The target is a Flavobacteriales protein that contains a secretion system C-terminal sorting domain. Its binding site spans strands rich in glycine, threonine and asparagine, along with nearby loops and a helix.

Target sequence: MKKTLFLLTFLSNFIFAQNAELFSNNWYISQITTNGQTVTTPVMAYNISASNFVQNGSAYNFNSKYFNTATANITFSPTLNSFTKNGGGCTLADYWGTNMTAVQDFDQKNCDFYVGNLSVPAPTGTVYNYQILTNGSSKTLIITNPSSGTQIFYNNIFLGTKDISLKKSLKIYPNPVKDFLTIENIERNLNLKIYETSGKLVYETLTKDKSVRIDVTQFQKGQYILMIENFKTEFFIKN

The starting design, a 67-residue minibinder: MNIDGLLAALKARGAHDFADILQEIAYANGGRVYFRLDPPLQEIADQYMTEEEQRRNREHQERWERR

Structure prediction before any mutation:
């Protein structure tokens, strides 16, 4: 009896620590990767609302927000970084404005990921993996459907479309990159981390100047996650 | 649409935040919302809608799919 109670207490503390970060952050949708194709969140006429994990009594919900909202009633695994969808839905408001086709397509991908479409429903019982990458106060949430390999990325730092974010955004080039990635509009003494989409850390440095040039010749071909302290998470493709 | 009944039914099934989101859209659009739910939930939600509202929502879902 005491051994069983000790084990449950240990598992509860472990799960609580990982789950707490989900609920204590505002998450801004930043990218969808489907079948090796990456779509960065299109600029639209409206600010992106924070996506959130919510507890209502004994029930848990995740609301994935772009123009429309995809919502899922969920149950967390007691032992894995995953949740199961028990039910869900999407709002289907019509978007009118700049980048209409790109916005509508991205909106549909968000809905399709959590709810499916009329041809290929995401059934009740679908399991999603989650992972949080951290660099200082900057966080990236990755939600993966392991059946399809599709991933949705969120960051906890939002630079609104209403704001002229080009002055606050990193300059990252070339993208795709072959040999050397240049990053500008940064500050010195910031932690810089690069991850594979699996969450594996592949590069880490402390910035020394307002720019940095990174040798990526030995990186495997694919997509990468760039996290610099106090900046929105960015993505690049290695060719 | 019986929006209060729909919202209560969604909340009873743990879809609290979706119900709140639908309520905000309904206020902005004079009670007109378009949405898609998982089939068991959609069947329940349809009970709070007129036949015409159900038809408009279904047609809207189909247009969404063709985009």
């Amino acid at each position: 009896m005491k051994k069983t109670l000790f084990l449950l207490t240990f598992l509860s503390n472990f799960i609580f620590a990982q789950n707490a970060e989900l609920f204590s952050n505002n998450w801004y949708i930043s990218q969808i990767t489907t079948n090796g194709q990456t779509v960065t969140t299109p600029v639209m006429a409206y600010n992106i609302s924070a996506s959130n994990f919510v507890q209502n009594g004994s029930a848990y919900n995740f609301n994935s927000k772009y123009f429309n909202t995809a919502t899922a009633n969920i149950t967390f695994s007691p032992t894995l970084n995953s949740f199961t969808k028990n039910g869900g839905g999407c709002t289907l408001a019509d978007y009118w404005g700049t980048n209409m086709t790109a916005v509508q397509d991205f909106d549909q991908k968000n809905c399709d990921f959590y709810v499916g479409n009329l041809s290929v429903p995401a059934p009740t019982g679908t399991v999603y993996n989650y992972q949080i990458l951290t660099n200082g106060s900057s966080k990236t949430l990755i939600i993966t459907n392991p059946s399809s390999g599709t991933q949705i990325f969120y960051n906890n730092i939002f630079l609104g479309t209403k704001d002229i974010s080009l002055k606050k955004s990193l300059k990252i080039y070339p993208n795709p990159v072959k040999d050397f990635l240049t990053i500008e509009n940064i500050e010195r003494n910031l932690n810089l981390k690069i991850y594979e989409t699996s969450g594996k850390l592949v590069y880490e440095t402390l910035t020394k100047d307002k720019s940095v040039r990174i040798d990526v010749t030995q990186f495997q071909k694919g997509q990468y996650i760039l996290m610099i302290e106090n900046f929105k998470t960015e993505f690049f493709i290695k060719n | 649409m019986n929006i209060d009944g729909l919202l209560a039914a969604l909340k009873a099934r743990g879809a609290h935040d979706f119900a709140d989101i639908l309520q905000e859209i309904a206020y902005a659009n004079g009670g007109r919302v378009y949405f898609r739910l998982d089939p068991p939930l959609q069947e329940i939600a349809d009970q709070y809608m007129t036949e015409e509202e159900q038809r408009r929502n279904r047609e809207h879902q189909e247009r969404w799919e063709r985009r």

Every structure here is predicted, and the binding outcomes come from evaluating those modelled interfaces, not from measurements.

At the start, binder residues Tyr34, Arg36 and Asp38 pair backbone to backbone with target Leu92, Cys90 and Gly88. The binder's second helix lays Phe18 across the target's strands, while its fourth helix gathers around target Leu92.

## Mutant 1: D38Y

D38Y is expected to reduce affinity relative to the starting design. Tyrosine keeps this binder loop paired with target Gly88, but gives up aspartate's salt bridge to target Lys85 and its side-chain hydrogen bond to the Gly88 backbone. New packing against target Thr124 apparently does not compensate.

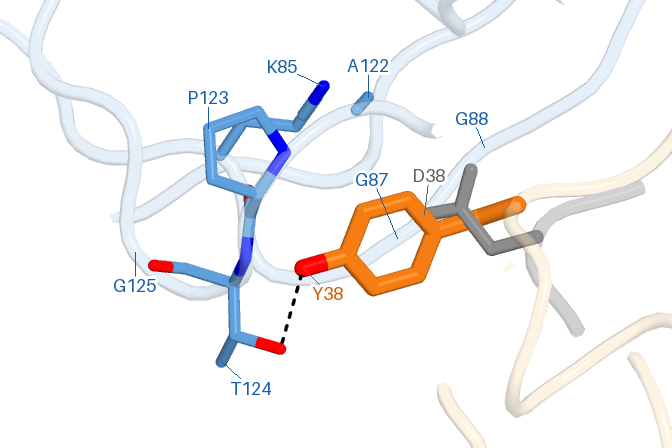
D38Y near target Lys85, Gly87, Gly88 and Thr124, with the old side chain in gray, the new one in orange and target residues in blue. Here and below, any dashes link polar atoms that lie close in one sampled model; the description keeps to bonds found in a majority of the models.

## Mutant 2: D17S and E53D

With D17S and E53D, the binder far outperforms the starting design in silico. In the second helix, Ser17 keeps aspartate's hydrogen bond to target Asn63 and shifts its packing from target Val54 and Asn63 to Asn61. Position 53, in the fourth helix, has no lasting target contact before or after. Elsewhere, binder Arg36 gains packing against target Leu92 and Val115.

A small, neutral side chain may suit the asparagine patch, although neither substitution is tested alone. Both carry forward in the best design so far.

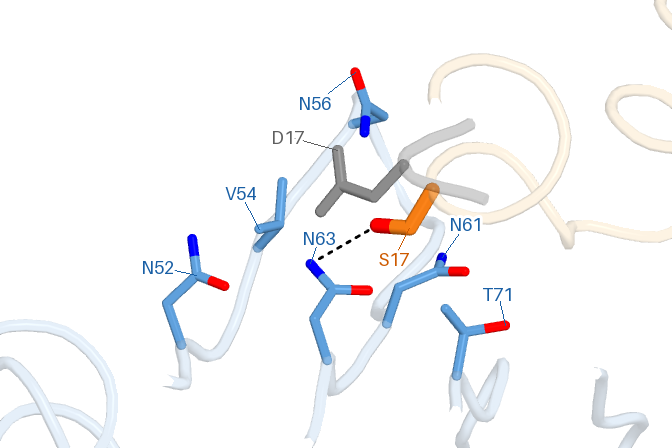
D17S beside target Val54, Asn61 and Asn63.

## Mutant 3: G14A and R36A

Combining G14A and R36A is predicted to be strongly deleterious, and the binder can no longer be placed reliably. In the best design so far, the backbone of loop residue Gly14 hydrogen-bonds to target Asn61. Arg36, on the binder's strand, lies against target Leu92 and Val115, forms a salt bridge with Asp112 and bonds to the Gly116 backbone. Alanine lacks that reach, though losing glycine's flexibility could also matter.

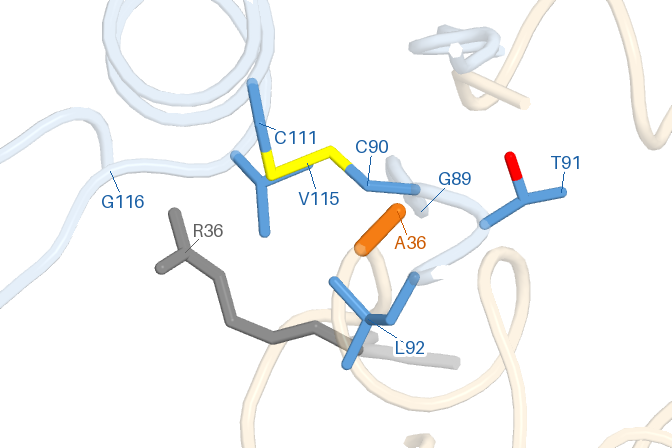
R36A laid onto the earlier design's pose, near target Cys90, Leu92 and Val115.

## Mutant 4: H16E

The H16E mutant underperforms the best design so far in silico. Either side chain rests against target Asn56 from the second helix, but nearby hydrogen bonds disappear, from binder Ser17 to target Asn63 and from the binder's Arg13 backbone to target Asn73. Glutamate may unsettle this polar patch.

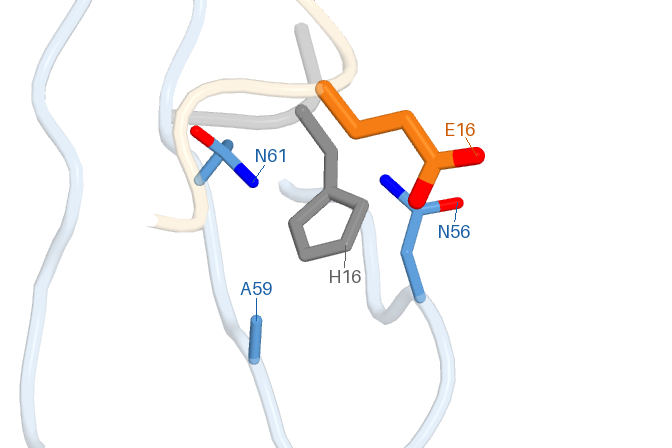
H16E with target Asn56, Ala59 and Asn61.

## Mutant 5: Y34P and D38L

Together, Y34P and D38L are expected to reduce affinity sharply, and the model finds no dependable binding arrangement. Proline lacks the amide hydrogen that binder Tyr34 may use to pair with target Leu92, and leucine cannot replace Asp38's salt bridge to target Lys85. Either loop substitution could be responsible.

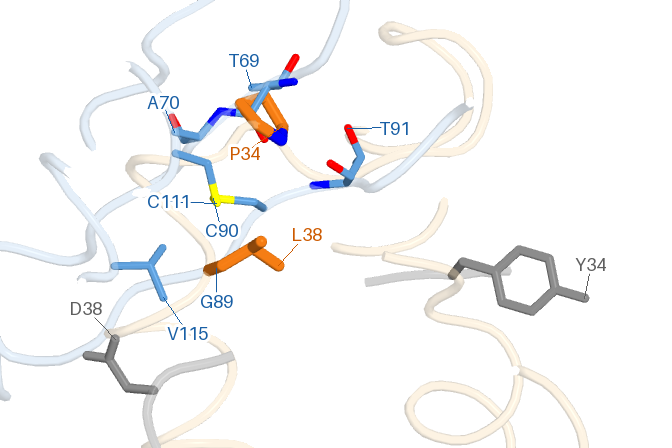
Y34P and D38L overlaid on the earlier design's pose, with target Thr69, Gly89, Cys90 and Thr91.

## Mutant 6: W64L

W64L is predicted to be neutral, so the best design so far keeps Trp64. This fourth-helix tryptophan touches target Leu92, Asp107 and Gln108 and hydrogen-bonds to the Ala93 backbone, whereas leucine retains only the Leu92 contact. New contacts from binder Gln61 and Glu65 around target Leu118 may offset the loss.

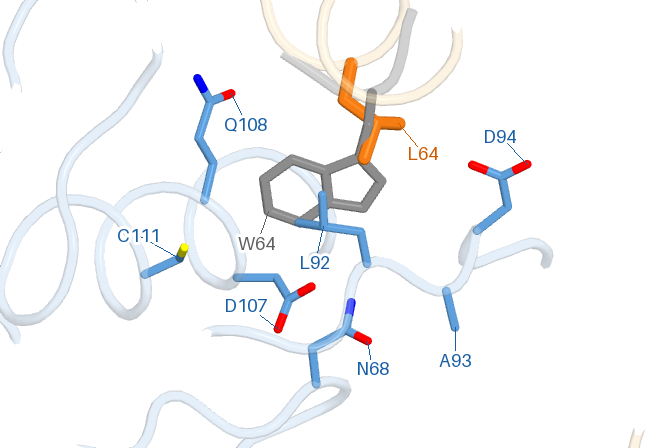
W64L among target Leu92, Ala93, Asp107 and Gln108.

## Mutant 7: R36P and Q61I

The mutant carrying R36P and Q61I underperforms by a wide margin in silico, with no trustworthy placement on the target. Proline removes the binder's Arg36 side chain and probably disrupts backbone pairing with target Cys90. The effect of replacing Gln61, which meets target Leu92 from the fourth helix, cannot be separated out.

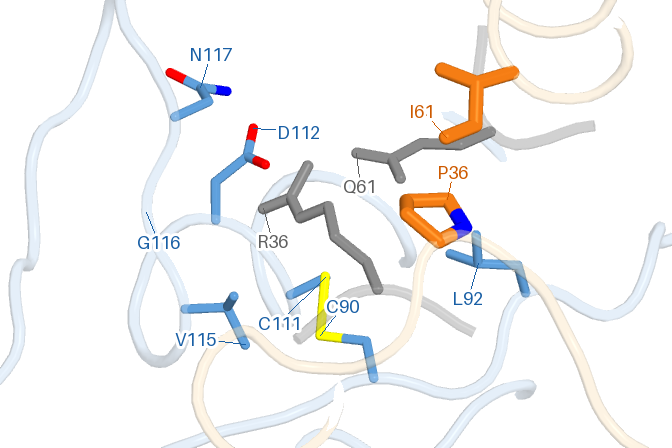
R36P and Q61I placed on the earlier design's pose, near target Cys90, Leu92 and Asp112.

## Mutant 8: A15T and S17L

Lower affinity is expected from A15T with S17L. In the binder's loop, Ala15 only grazes the target, while threonine settles against target Asn73. Leu17 contacts target Val54 and Asn63 but cannot make serine's hydrogen bond to Asn63. That loss is a plausible cause, though threonine may contribute.

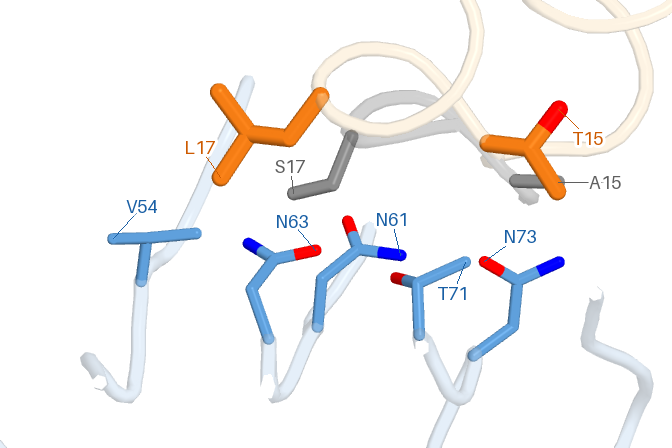
A15T and S17L facing target Val54, Asn61, Asn63 and Asn73.

## Mutant 9: D38P

D38P is predicted to be highly deleterious. Proline sits against target Gly88 and Val115, but the salt bridge to Lys85 and the hydrogen bonds to Gly88 and Thr124 are gone. Unlike tyrosine, it also breaks the backbone pairing, suggesting that both the main chain and the side chain matter here.

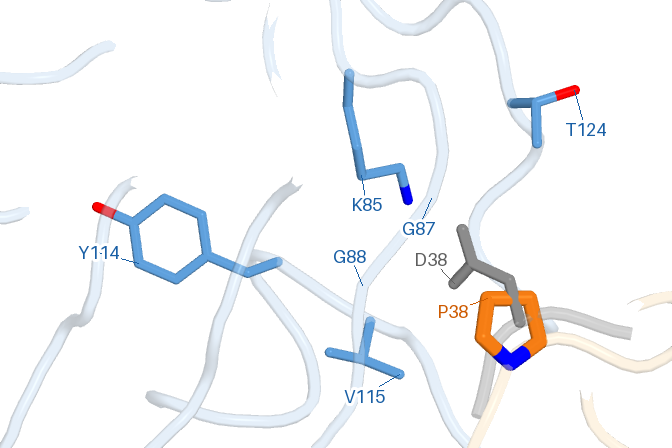
D38P near target Lys85, Gly88, Val115 and Thr124.

## Mutant 10: H60K

In silico, H60K performs about as well as the best design so far and is not kept. Lysine still leans on target Leu92 from the fourth helix, and exchanges histidine's hydrogen bond to that residue's backbone for a salt bridge with target Asp94. The trade appears roughly even.

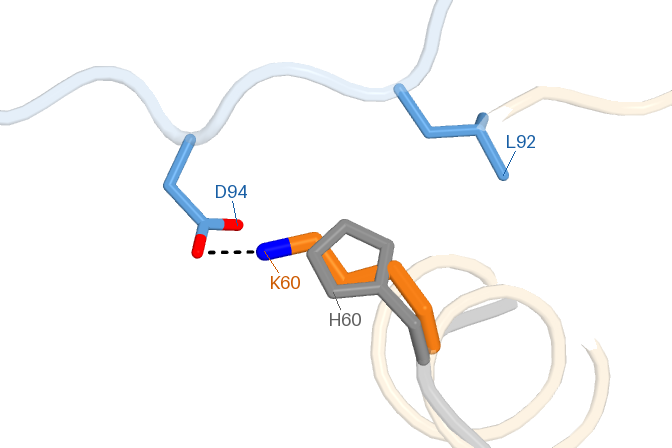
H60K beside target Leu92 and Asp94.

## Mutant 11: R67L

R67L is expected to leave affinity about the same and is set aside. The binder's last residue stays against target Gln104 but loses its salt bridge to target Asp94. Binder Arg63 takes up that pairing, which may explain the tolerance.

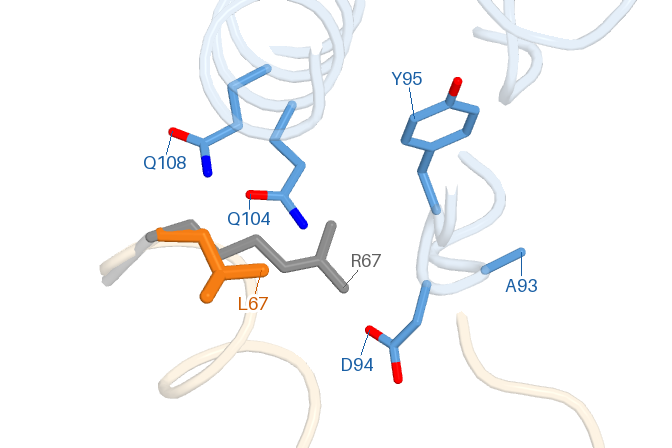
R67L with target Asp94 and Gln104.

## Mutant 12: R36S

The R36S substitution is predicted to be deleterious. Serine preserves the backbone pairing with target Cys90 and the contact with Leu92, but no longer reaches Asp112, Val115 or Gly116. Since the pairing survives, arginine's long, charged side chain seems to contribute in its own right.

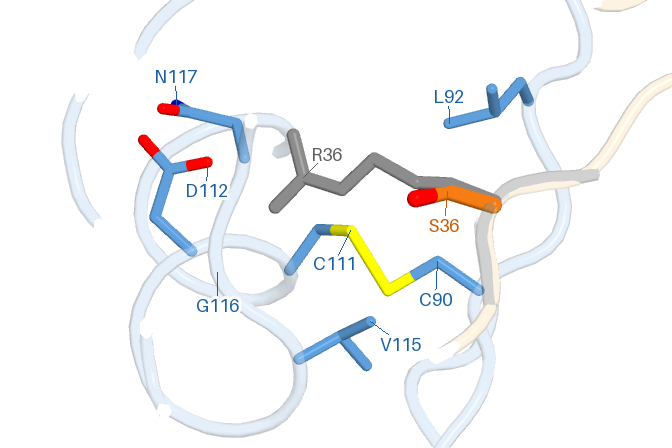
R36S near target Cys90, Leu92, Asp112, Val115 and Gly116.

## Mutant 13: R36L and D38N

R36L plus D38N is expected to reduce affinity greatly, leaving the binder's position uncertain. Leucine offers bulk without charge, and asparagine resembles aspartate but is neutral. Removing the partners of both target Asp112 and Lys85 may be more than the paired segment can bear.

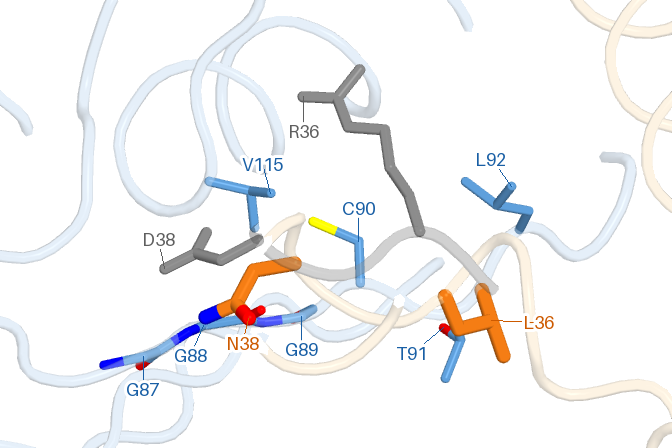
R36L and D38N superimposed on the earlier design's pose, along target Gly87 through Leu92.

## Mutant 14: R36Q and L41I

With R36Q and L41I, the binder underperforms heavily in silico, and no convincing complex emerges. Glutamine cannot reproduce arginine's salt bridge to target Asp112. Isoleucine changes the branching where Leu41, in the binder's third helix, meets target Gly87. Their separate effects are unknown.

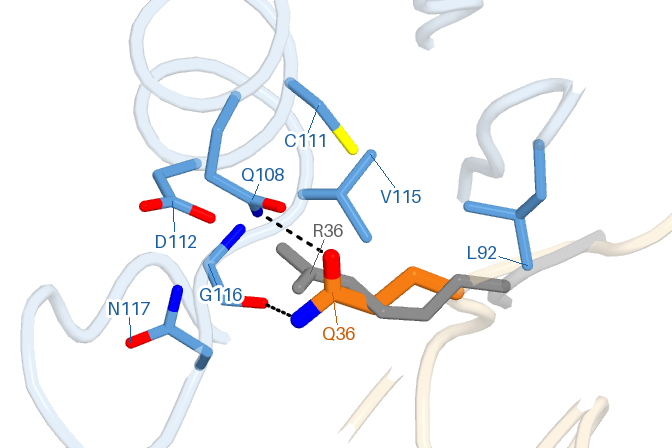
R36Q with target Leu92, Asp112, Val115 and Gly116.

## Mutant 15: A8E

The prediction for A8E is neutral, and the substitution is not carried forward. Position 8 lies in the binder's first helix, where neither alanine nor glutamate makes a persistent target contact.

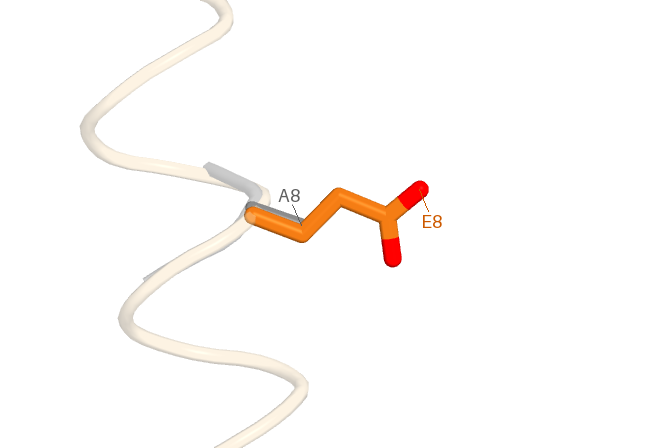
A8E, with no target residue close enough to be drawn.

## Mutant 16: E65D

E65D roughly matches the best design so far in silico, so Glu65 stays. Near the binder's C-terminus, its backbone hydrogen bond to target Gln108 gives way to a glancing contact. Binder Arg36 also loses its links to target Asp112 and Gly116, and the contacts do not explain why this costs so little.

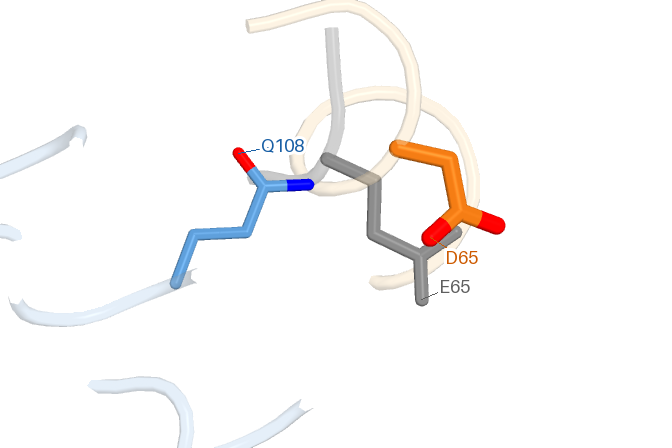
E65D next to target Gln108.

## Mutant 17: A15M

A15M is expected to enhance affinity and joins the best design so far. Where alanine merely brushes target Asn61 and Asn73, methionine extends from the binder's loop across target Thr71, Asn73, Gly87 and Gly88. Binder His16 and Ser17 also gain hydrogen bonds to target Asn61. A long, flexible side chain probably fills the space left open above the glycines.

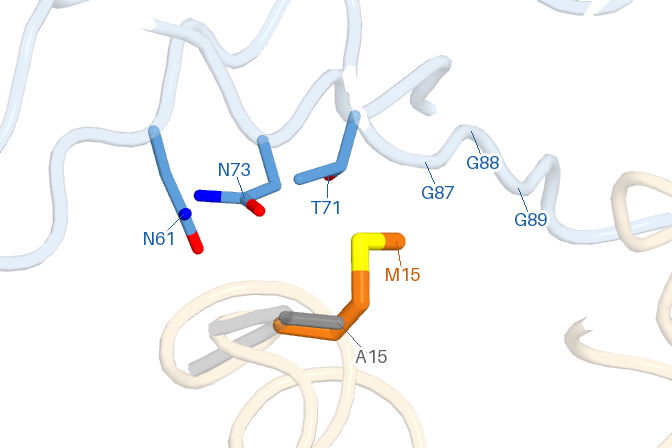
A15M among target Thr71, Asn73, Gly87 and Gly88.

## The resulting design

The overall best design carries A15M, D17S and E53D. It far outperforms the start in silico, and its interface is predicted with confidence.

Final sequence: MNIDGLLAALKARGMHSFADILQEIAYANGGRVYFRLDPPLQEIADQYMTEEDQRRNREHQERWERR

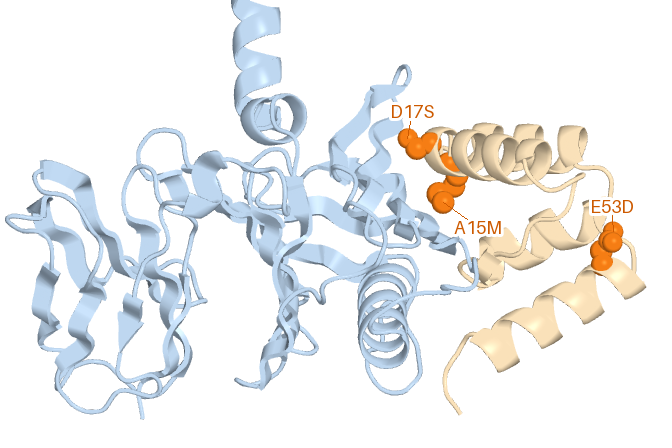
The whole final complex, with the target in pale blue, the binder in pale orange and side chains that differ from the start as orange spheres.

## What this target wants

The predictions favor a binder whose backbone at positions 34, 36 and 38 pairs with target Leu92, Cys90 and Gly88. They prefer arginine at 36, long enough to cross target Val115 and reach Asp112, and aspartate at 38, facing target Lys85. Every mutant that replaces either one underperforms in silico. Proline along this segment is best avoided, most clearly at 38.

Over the neighbouring strands, the predictions favor a long hydrophobic side chain such as methionine at binder position 15, and histidine over glutamate at 16. Small, polar serine appears preferable to aspartate or leucine at 17, though that evidence comes from paired substitutions. Binder Phe18, Ile21 and Ile25 supply further packing but are never varied.

The fourth helix and tail are more forgiving, with the single substitutions at 60, 64, 65 and 67 all predicted to be neutral. Those at 60 and 64 still cover target Leu92, so side chains that keep this contact are the safer choice.